The target was an HD domain-containing protein from Mariniradius.

Target sequence: MKEFLNIKKEVLSKLESDLPSSLKYHDMSHIMDVYDVCNQYIDRLKLPEQEACELRIGALMHDIGFTQGNSNHEEVGAKMAEEILRKHNVGQHCIESVQGLILATKIPQSPTNELQKILCDADLDYLGRDDYPEISSKLFEELKISNVIQTEEEWKNIQVRFLKAHQFHTDFAKKNREPKKQYWLRMIENS

Starting minibinder sequence: MEKLKLSKEFEIDGKRIKVTLIKEGDSVTIIIKVKNIDDDSDFKDMDNPSEELVDMLYLGIVFS

Here is the predicted structure of the unmutated complex.
């Protein structure tokens, strides 16, 4: 899509300007992490250029709803994606694909196509990585600031519940991320 | 500290579910309302939601 670089510039500018500083996990680092993981899937799977572009845009925009201070950020983000993409003369089919990508990241995740499975796994790739403790501590800090979670015991218990409930969707993540996720679950349970 | 009140909506099996989390001091209240997706009806209280459903919705709020 020839509009991609202009869309990327506008989206990143809005995120840098408007994401609340209280969001310690849902920040530019998270967006770029997800974007980079999506690029790894694109390269590994040799995704066609159109699907690759849709996935990249979905990754960049999946948390854009947080710029509006709304707890329904995925639905807000899907509406923002339509507005931004129409401004750049993006076709309706691509807009709907990107909206579906953003909406699929809502937990509990229920992706319905391969691109959605990839973005869902990229969004939670850190669960199966060595940097889980670092990244998860940012979410704990964010939740403490918003007063959703207050104590380390609450945080331990909710992490265990989430890691048990979560399932990766792609063949790659089931093979290459699930083992480390189970390692983290065991470490937290025995702490 | 101030009272926390936040809401999130979910779509599960043709239903739209609105969850409101209210924290005030040590008190925690979870309000779950439901309506059909294809209906302009108002949200109504969900009667006796299962423990599994409540847990899933709470995880959806925490791990947004």
């Amino acid at each position: 899509m020839k509009e991609f670089l202009n869309i990327k510039k506008e989206v990143l500018s809005k995120l840098e300007s408007d994401l609340p500083s209280s969001l310690k996990y849902h920040d530019m680092s998270h967006i770029m992490d997800v974007y980079d993981v999506c690029n790894q899937y694109i390269d590994r799977l040799k995704l066609p250029e159109q699907e690759a572009c849709e996935l990249r845009i979905g990754a960049l925009m999946h948390d854009i709803g947080f710029t509006q201070g709304n707890s329904n950020h995925e639905e807000v983000g899907a509406k923002m994606a339509e507005e931004i993409l129409r401004k750049h003369n993006v076709g309706q089919h691509c807009i709907e694909s990107v909206q579906g990508l953003i909406l699929a990241t809502k937990i509990p995740q229920s992706p319905t196509n391969e691109l959605q499975k990839i973005l869902c796994d990229a969004d939670l790739d850190y669960l199966g990585r060595d940097d889980y403790p670092e990244i998860s501590s940012k979410l704990f800090e964010e939740l403490k600031i918003s007063n959703v979670i207050q104590t380390e015991e609450e945080w331990k218990n909710i992490q265990v519940r989430f890691l048990k409930a979560h399932q990766f969707h792609t063949d790659f993540a089931k093979k290459n991320r699930e083992p480390k996720k189970q390692y983290w679950l065991r470490m937290i349970e025995n702490s | 500290m101030e009272k926390l009140k936040l809401s999130k909506e979910f779509e599960i099996d043709g239903k739209r579910i609105k969850v409101t989390l209210i924290k005030e001091g040590d008190s925690v209240t979870i309000i779950i309302k439901v309506k059909n997706i294809d209906d302009d009806s108002d949200f109504k209280d969900m009667d006796n939601p299962s423990e599994e459903l409540v847990d899933m919705l709470y995880l959806g709020i925490v791990f947004s």

Every structure and effect on binding described here came from computation, not experiment.

## Candidate 1

Y58L and F63Y changed two aromatic residues in the binder's helix. Tyr58 had rested on target Ile158, and Phe63 against target Leu139, Trp155, Ile158 and Phe162. Predicted affinity was essentially unchanged, and the starting design remained the running best. Leu58 made no consistent contact and Tyr63 kept only Leu139 and Phe162, so the contacts did not explain why the pair was tolerated.

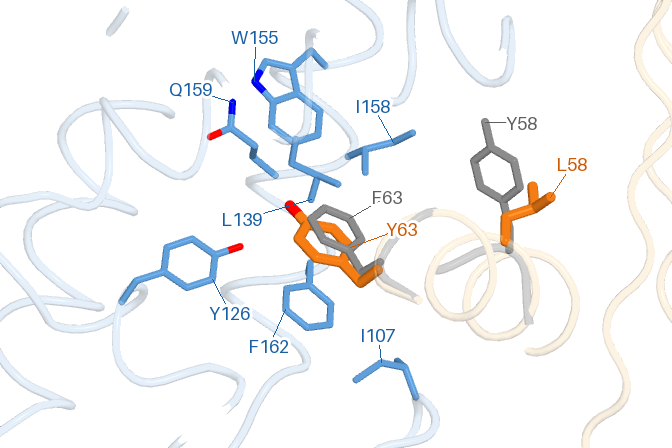
Y58L and F63Y near target Leu139, Trp155, Ile158 and Phe162, with old side chains gray, new ones orange and target residues blue. Each close-up shows one of several predicted models, with close polar atoms joined by dashes; a bond that most other predictions lack is treated as absent in the text.

## Candidate 2

S64Y replaced the binder's terminal serine, whose backbone had hydrogen-bonded to target His26. The result was a predicted loss, and the edit was dropped. Tyr64 lay against target His26 and Phe66 without that bond, while the helix lost contacts with target Leu143, Trp155 and Ile158. The bulky ring may have unsettled the helix.

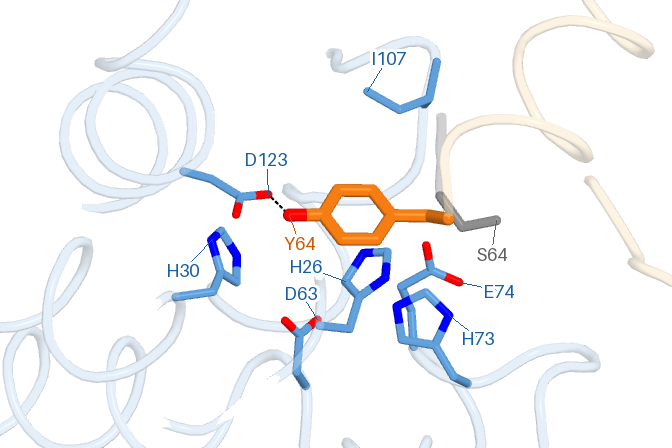
S64Y with target His26, His30 and His73.

## Candidate 3

K23R altered a lysine on the binder's second strand that had hydrogen-bonded to the backbone of target Asn147 and Val148. Predicted affinity rose, making this the running best. Arg23 kept those bonds, packed against target Asn147 and Gln150, hydrogen-bonded to Gln150 and formed a salt bridge with target Glu154. Its broad guanidinium group probably reached more partners than lysine's amine could.

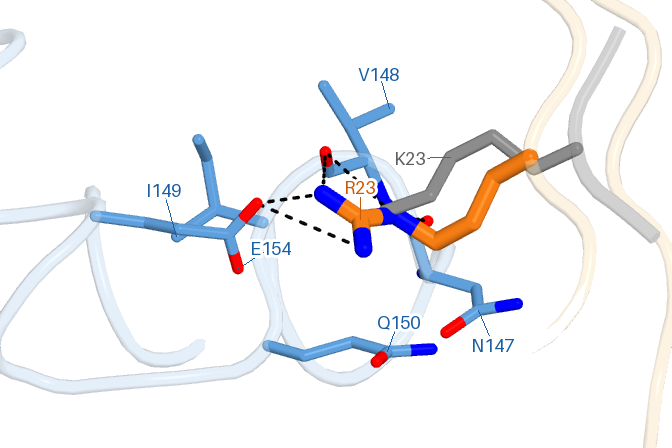
K23R with target Asn147, Val148, Gln150 and Glu154.

## Candidate 4

E9D shortened a residue on the binder's first strand whose backbone had hydrogen-bonded to target Asn72 and Lys106. The calculation favored the edit, which was carried forward. Asp9 retained the bonds and also nestled against Asn72, suggesting that the shorter side chain fitted better while carrying the same charge.

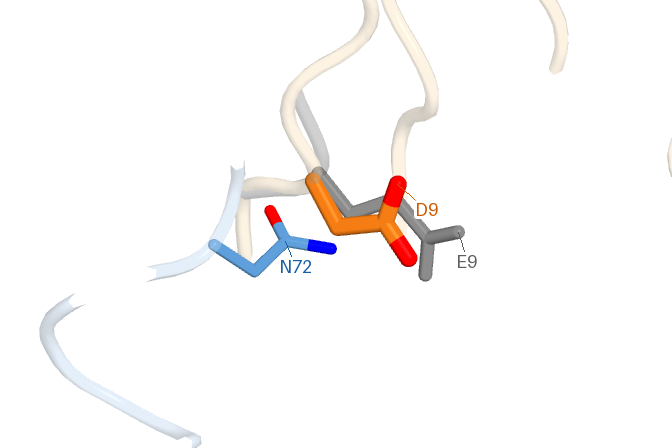
E9D beside target Asn72.

## Candidate 5

S64R put arginine at the binder's end, where serine's backbone had bonded to target His26. Predicted affinity held about level, and Ser64 stayed. Arg64 exchanged that bond for contact with target Phe66 and a salt bridge to target Glu142, perhaps an even trade. Unlike tyrosine, it cost the helix no contacts.

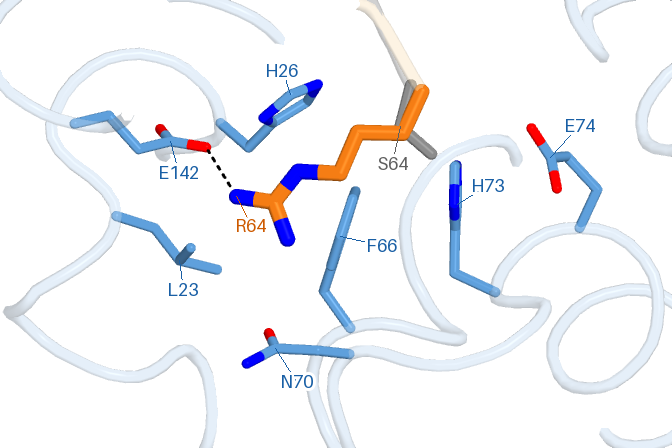
S64R with target His26, Phe66 and Glu142.

## Candidate 6

F10Y added a hydroxyl to a first-strand ring that had leaned on target Pro108. By the model, this candidate was less likely to bind, and it was set aside. Tyr10 kept Pro108, touched target Lys106 and hydrogen-bonded to the backbone of target Ile107, while the strand gained bonds to target Asn72. These added contacts did not explain the loss, though stripping water from the hydroxyl may have been costly.

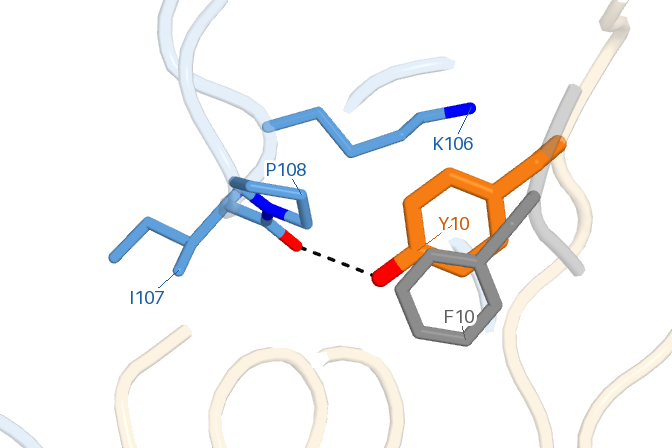
F10Y with target Lys106, Ile107 and Pro108.

## Candidate 7

E2L replaced a binder loop glutamate that had only grazed target Asn147. There was no clear predicted gain or loss, so the running best stood. Leu2 settled against Asn147, but a nonpolar contact with a polar residue probably offered little.

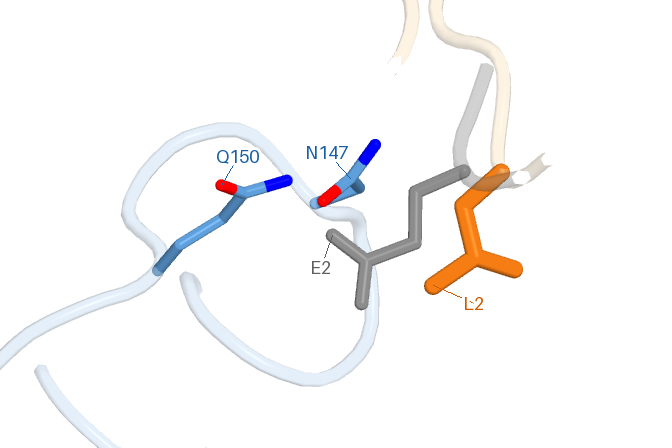
E2L near target Asn147 and Gln150.

## Candidate 8

D26E lengthened a binder loop residue that had brushed target Gln150. The calculation was indifferent, and the edit was not kept. Glu26 found no lasting partner, consistent with a position at the fringe of the interface.

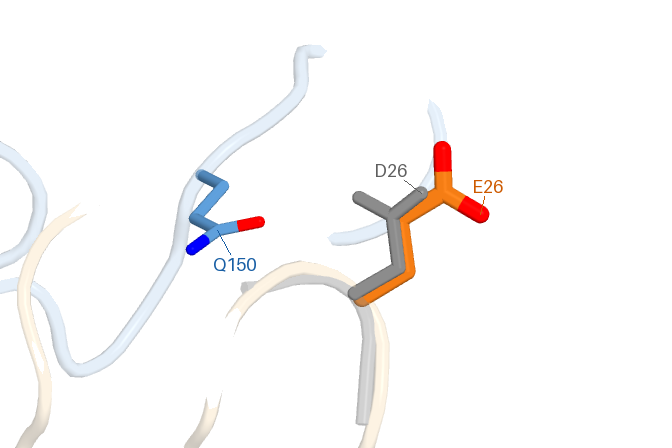
D26E near target Gln150.

## Candidate 9

L21D placed a charge on the binder's second strand, where leucine had lightly touched target Val148. Predicted affinity fell sharply, and Leu21 was retained. Asp21 had no stable target contact, binder Leu4 lost Val148, and binder Arg23 lost target Gln150. The leucine probably supported a nonpolar cluster that a carboxylate disrupted.

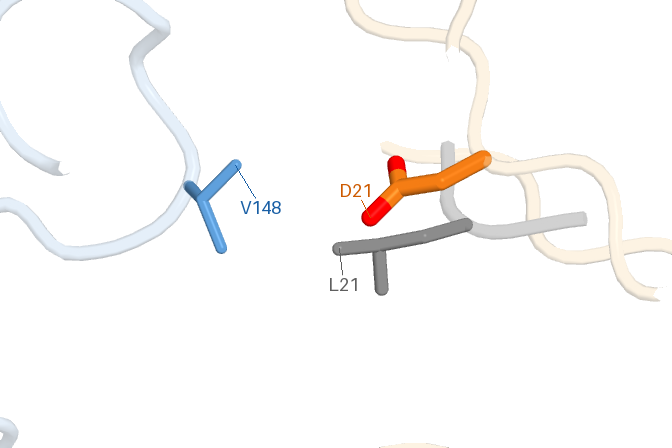
L21D beside target Val148.

## Candidate 10

L4W and E11Y both changed the binder's first strand. Leu4 had sat against target Asn147 and Val148, and Glu11 near the like charge of target Glu75. The pair brought a large predicted loss and was discarded. Trp4 kept both contacts and bonded to the Asn147 backbone. Tyr11 only skimmed target Glu75 and Lys106, and binder Arg16 lost its salt bridge to Glu75. That may have outweighed any relief from repulsion, but this candidate alone could not separate the edits.

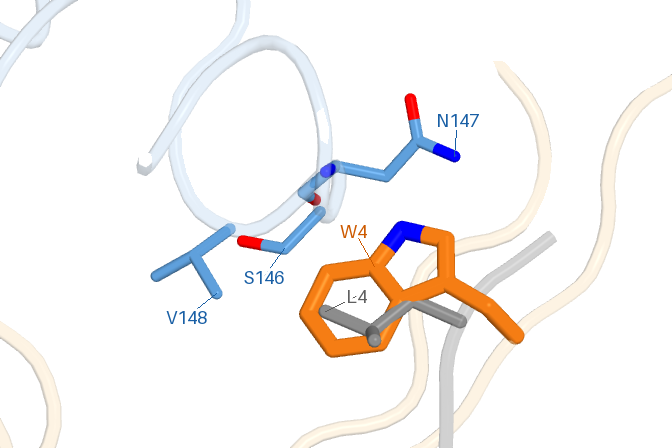
L4W with target Ser146, Asn147 and Val148.

## Candidate 11

R23L removed the binder arginine that had engaged target Gln150, Glu154 and the backbone of Asn147 and Val148. Predicted affinity decreased, so Arg23 stayed. Leu23 lay against Asn147 and Val148 with none of the polar bonds, and binder Leu4 lost Val148. Nonpolar packing apparently could not replace a charged hydrogen-bond donor here.

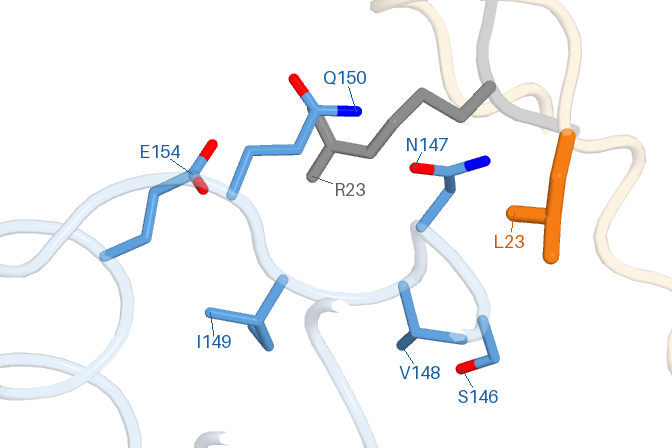
R23L with target Asn147, Val148, Gln150 and Glu154.

## Candidate 12

L4N and K8R were combined on the first strand. Binder Leu4 had touched target Asn147 and Val148, while binder Lys8 had paired with target Glu74 and lain along target Lys106. The calculation disfavored the pair, and neither edit was kept. Asn4 touched only Asn147. Arg8 kept the salt bridge and bonded to target His73, but brought its positive charge near Lys106. Lost nonpolar packing, repulsion or both could have been responsible.

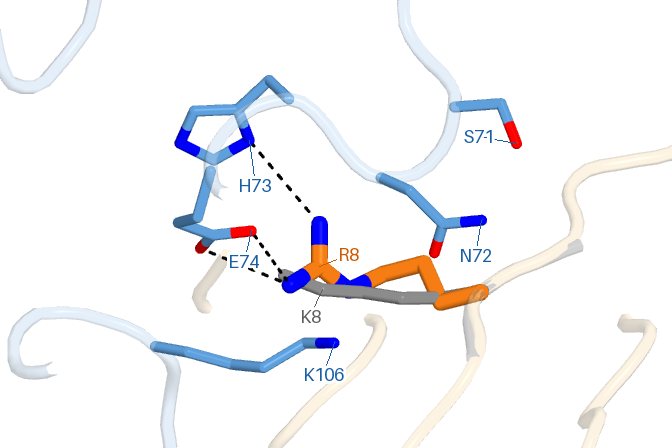
K8R with target His73, Glu74 and Lys106.

## Candidate 13

L4W alone enlarged the binder leucine that had rested on target Asn147 and Val148. Predicted affinity fell, leaving the running best in place. Trp4 contacted only Asn147 this time, suggesting that the large ring fitted less readily than leucine. The steeper fall in candidate 10 implied that E11Y had added a cost in that pairing.

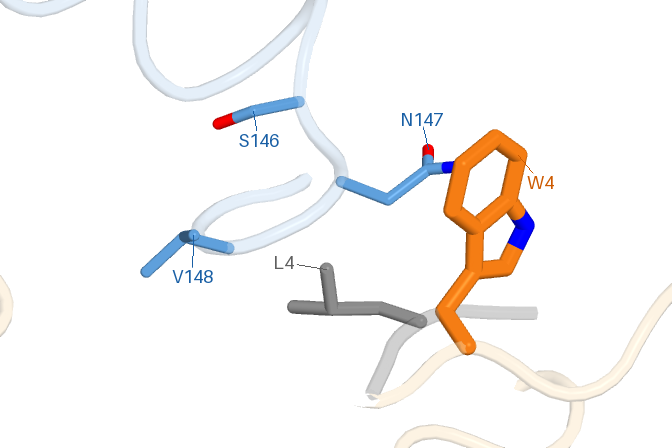
L4W beside target Ser146, Asn147 and Val148.

## Candidate 14

Y58A and G60K changed the binder's helix, where Tyr58 had covered target Ile158 and Gly60 had scarcely reached target Ile107. Predicted affinity decreased steeply, and both edits were dropped. The model could not place the binder reliably, leaving no contacts to interpret. Alanine may have removed needed bulk, or lysine may have crowded a tight spot.

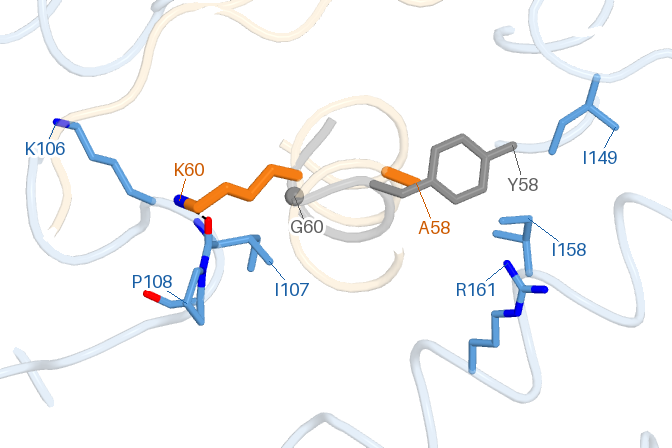
Y58A and G60K with target Ile107, Pro108, Ile158 and Arg161.

## Candidate 15

D26Y put a ring in the binder loop where aspartate had made glancing contact with target Gln150. Predicted affinity hardly moved, and Asp26 remained. Tyr26 also only brushed Gln150, again suggesting that this side chain contributed little.

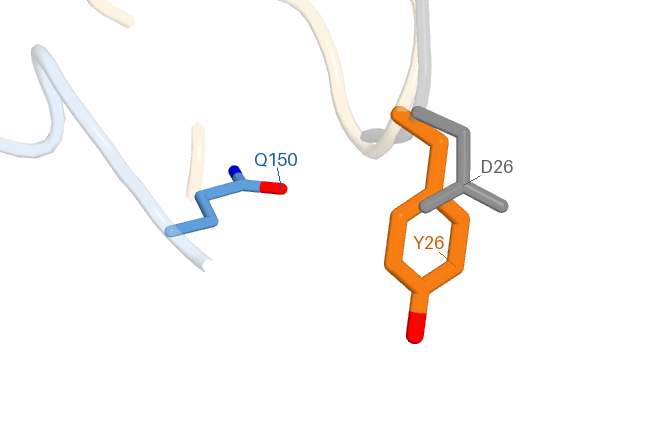
D26Y near target Gln150.

## Candidate 16

D9E and E11D swapped the lengths of two acidic residues on the binder's first strand. Asp9 had packed against target Asn72 and made backbone bonds to it and target Lys106, while Glu11 had sat near target Glu75. A predicted loss followed, and the pair was rejected. Glu9 kept the bonds but lost the packing, both acids lay near Glu75, and binder Phe10 lost target Pro108. This agreed with the preference for aspartate in candidate 4, although the share due to E11D was unknown.

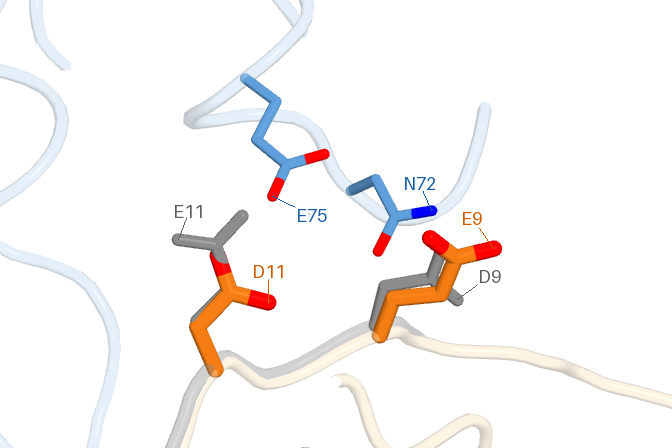
D9E and E11D with target Asn72 and Glu75.

## Candidate 17

E2A and L6Y changed two binder residues with only marginal contacts: loop residue Glu2 with target Asn147, and first-strand Leu6 with target Val148. Predicted affinity increased, and both edits joined the running best. Ala2 merely grazed target Asn147 and Gln150, whereas Tyr6 packed against target Asn70 and Ser71 and hydrogen-bonded to the Asn70 backbone. The tyrosine's reach offered a plausible explanation, but neither edit was tested alone.

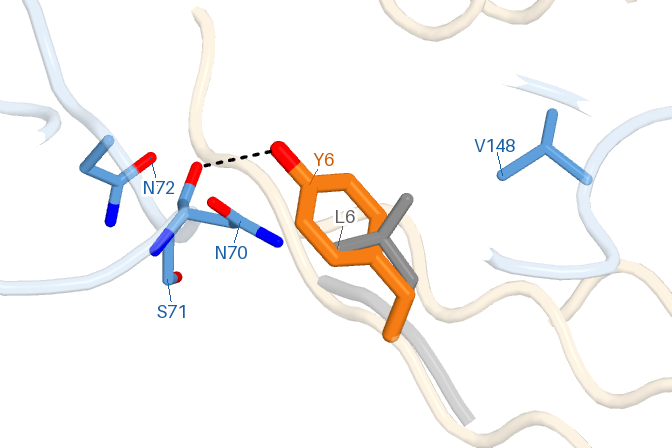
L6Y with target Asn70, Ser71, Asn72 and Val148.

## The overall best and the target's preferences

Candidate 17 was the overall best, carrying E2A, L6Y, E9D and K23R. It showed a large predicted gain over the start, with a confidently modelled interface.

Final sequence: MAKLKYSKDFEIDGKRIKVTLIREGDSVTIIIKVKNIDDDSDFKDMDNPSEELVDMLYLGIVFS

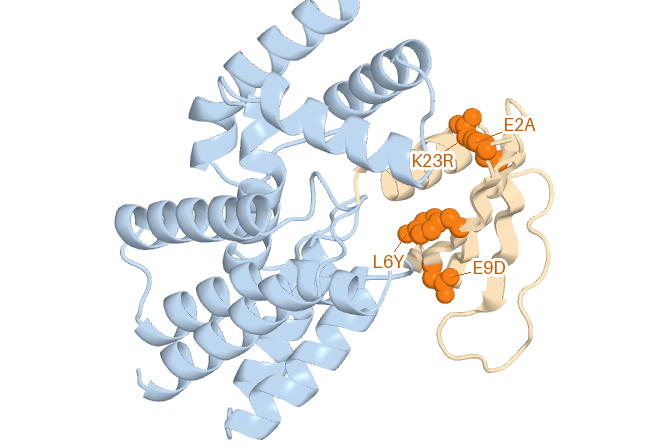
The final complex, with the target pale blue, the binder pale orange and side chains that differ from the start as orange spheres.

The predictions favored a first strand with backbone hydrogen bonds to target Ser71, Asn72 and Lys106, a short acid at binder position 9 and phenylalanine at 10, against target Pro108. Tyrosine at 6 was favored together with alanine at 2. Binder position 23 did best with arginine, which joined backbone bonds to contacts with target Gln150 and Glu154. Leucines at binder positions 4 and 21 suited target Val148.

The best design also kept binder Tyr58, Leu59, Val62 and Phe63 on the hydrophobic patch around target Ile158 and Phe162. Binder Lys8, Arg16 and Asp55 formed salt bridges with target Glu74, Glu75 and Arg161, respectively.

The predictions argued against tryptophan at binder position 4, tyrosine at 10 or 64, aspartate at 21, leucine at 23, and Y58A combined with G60K, while single edits at 2 and 26 made little difference.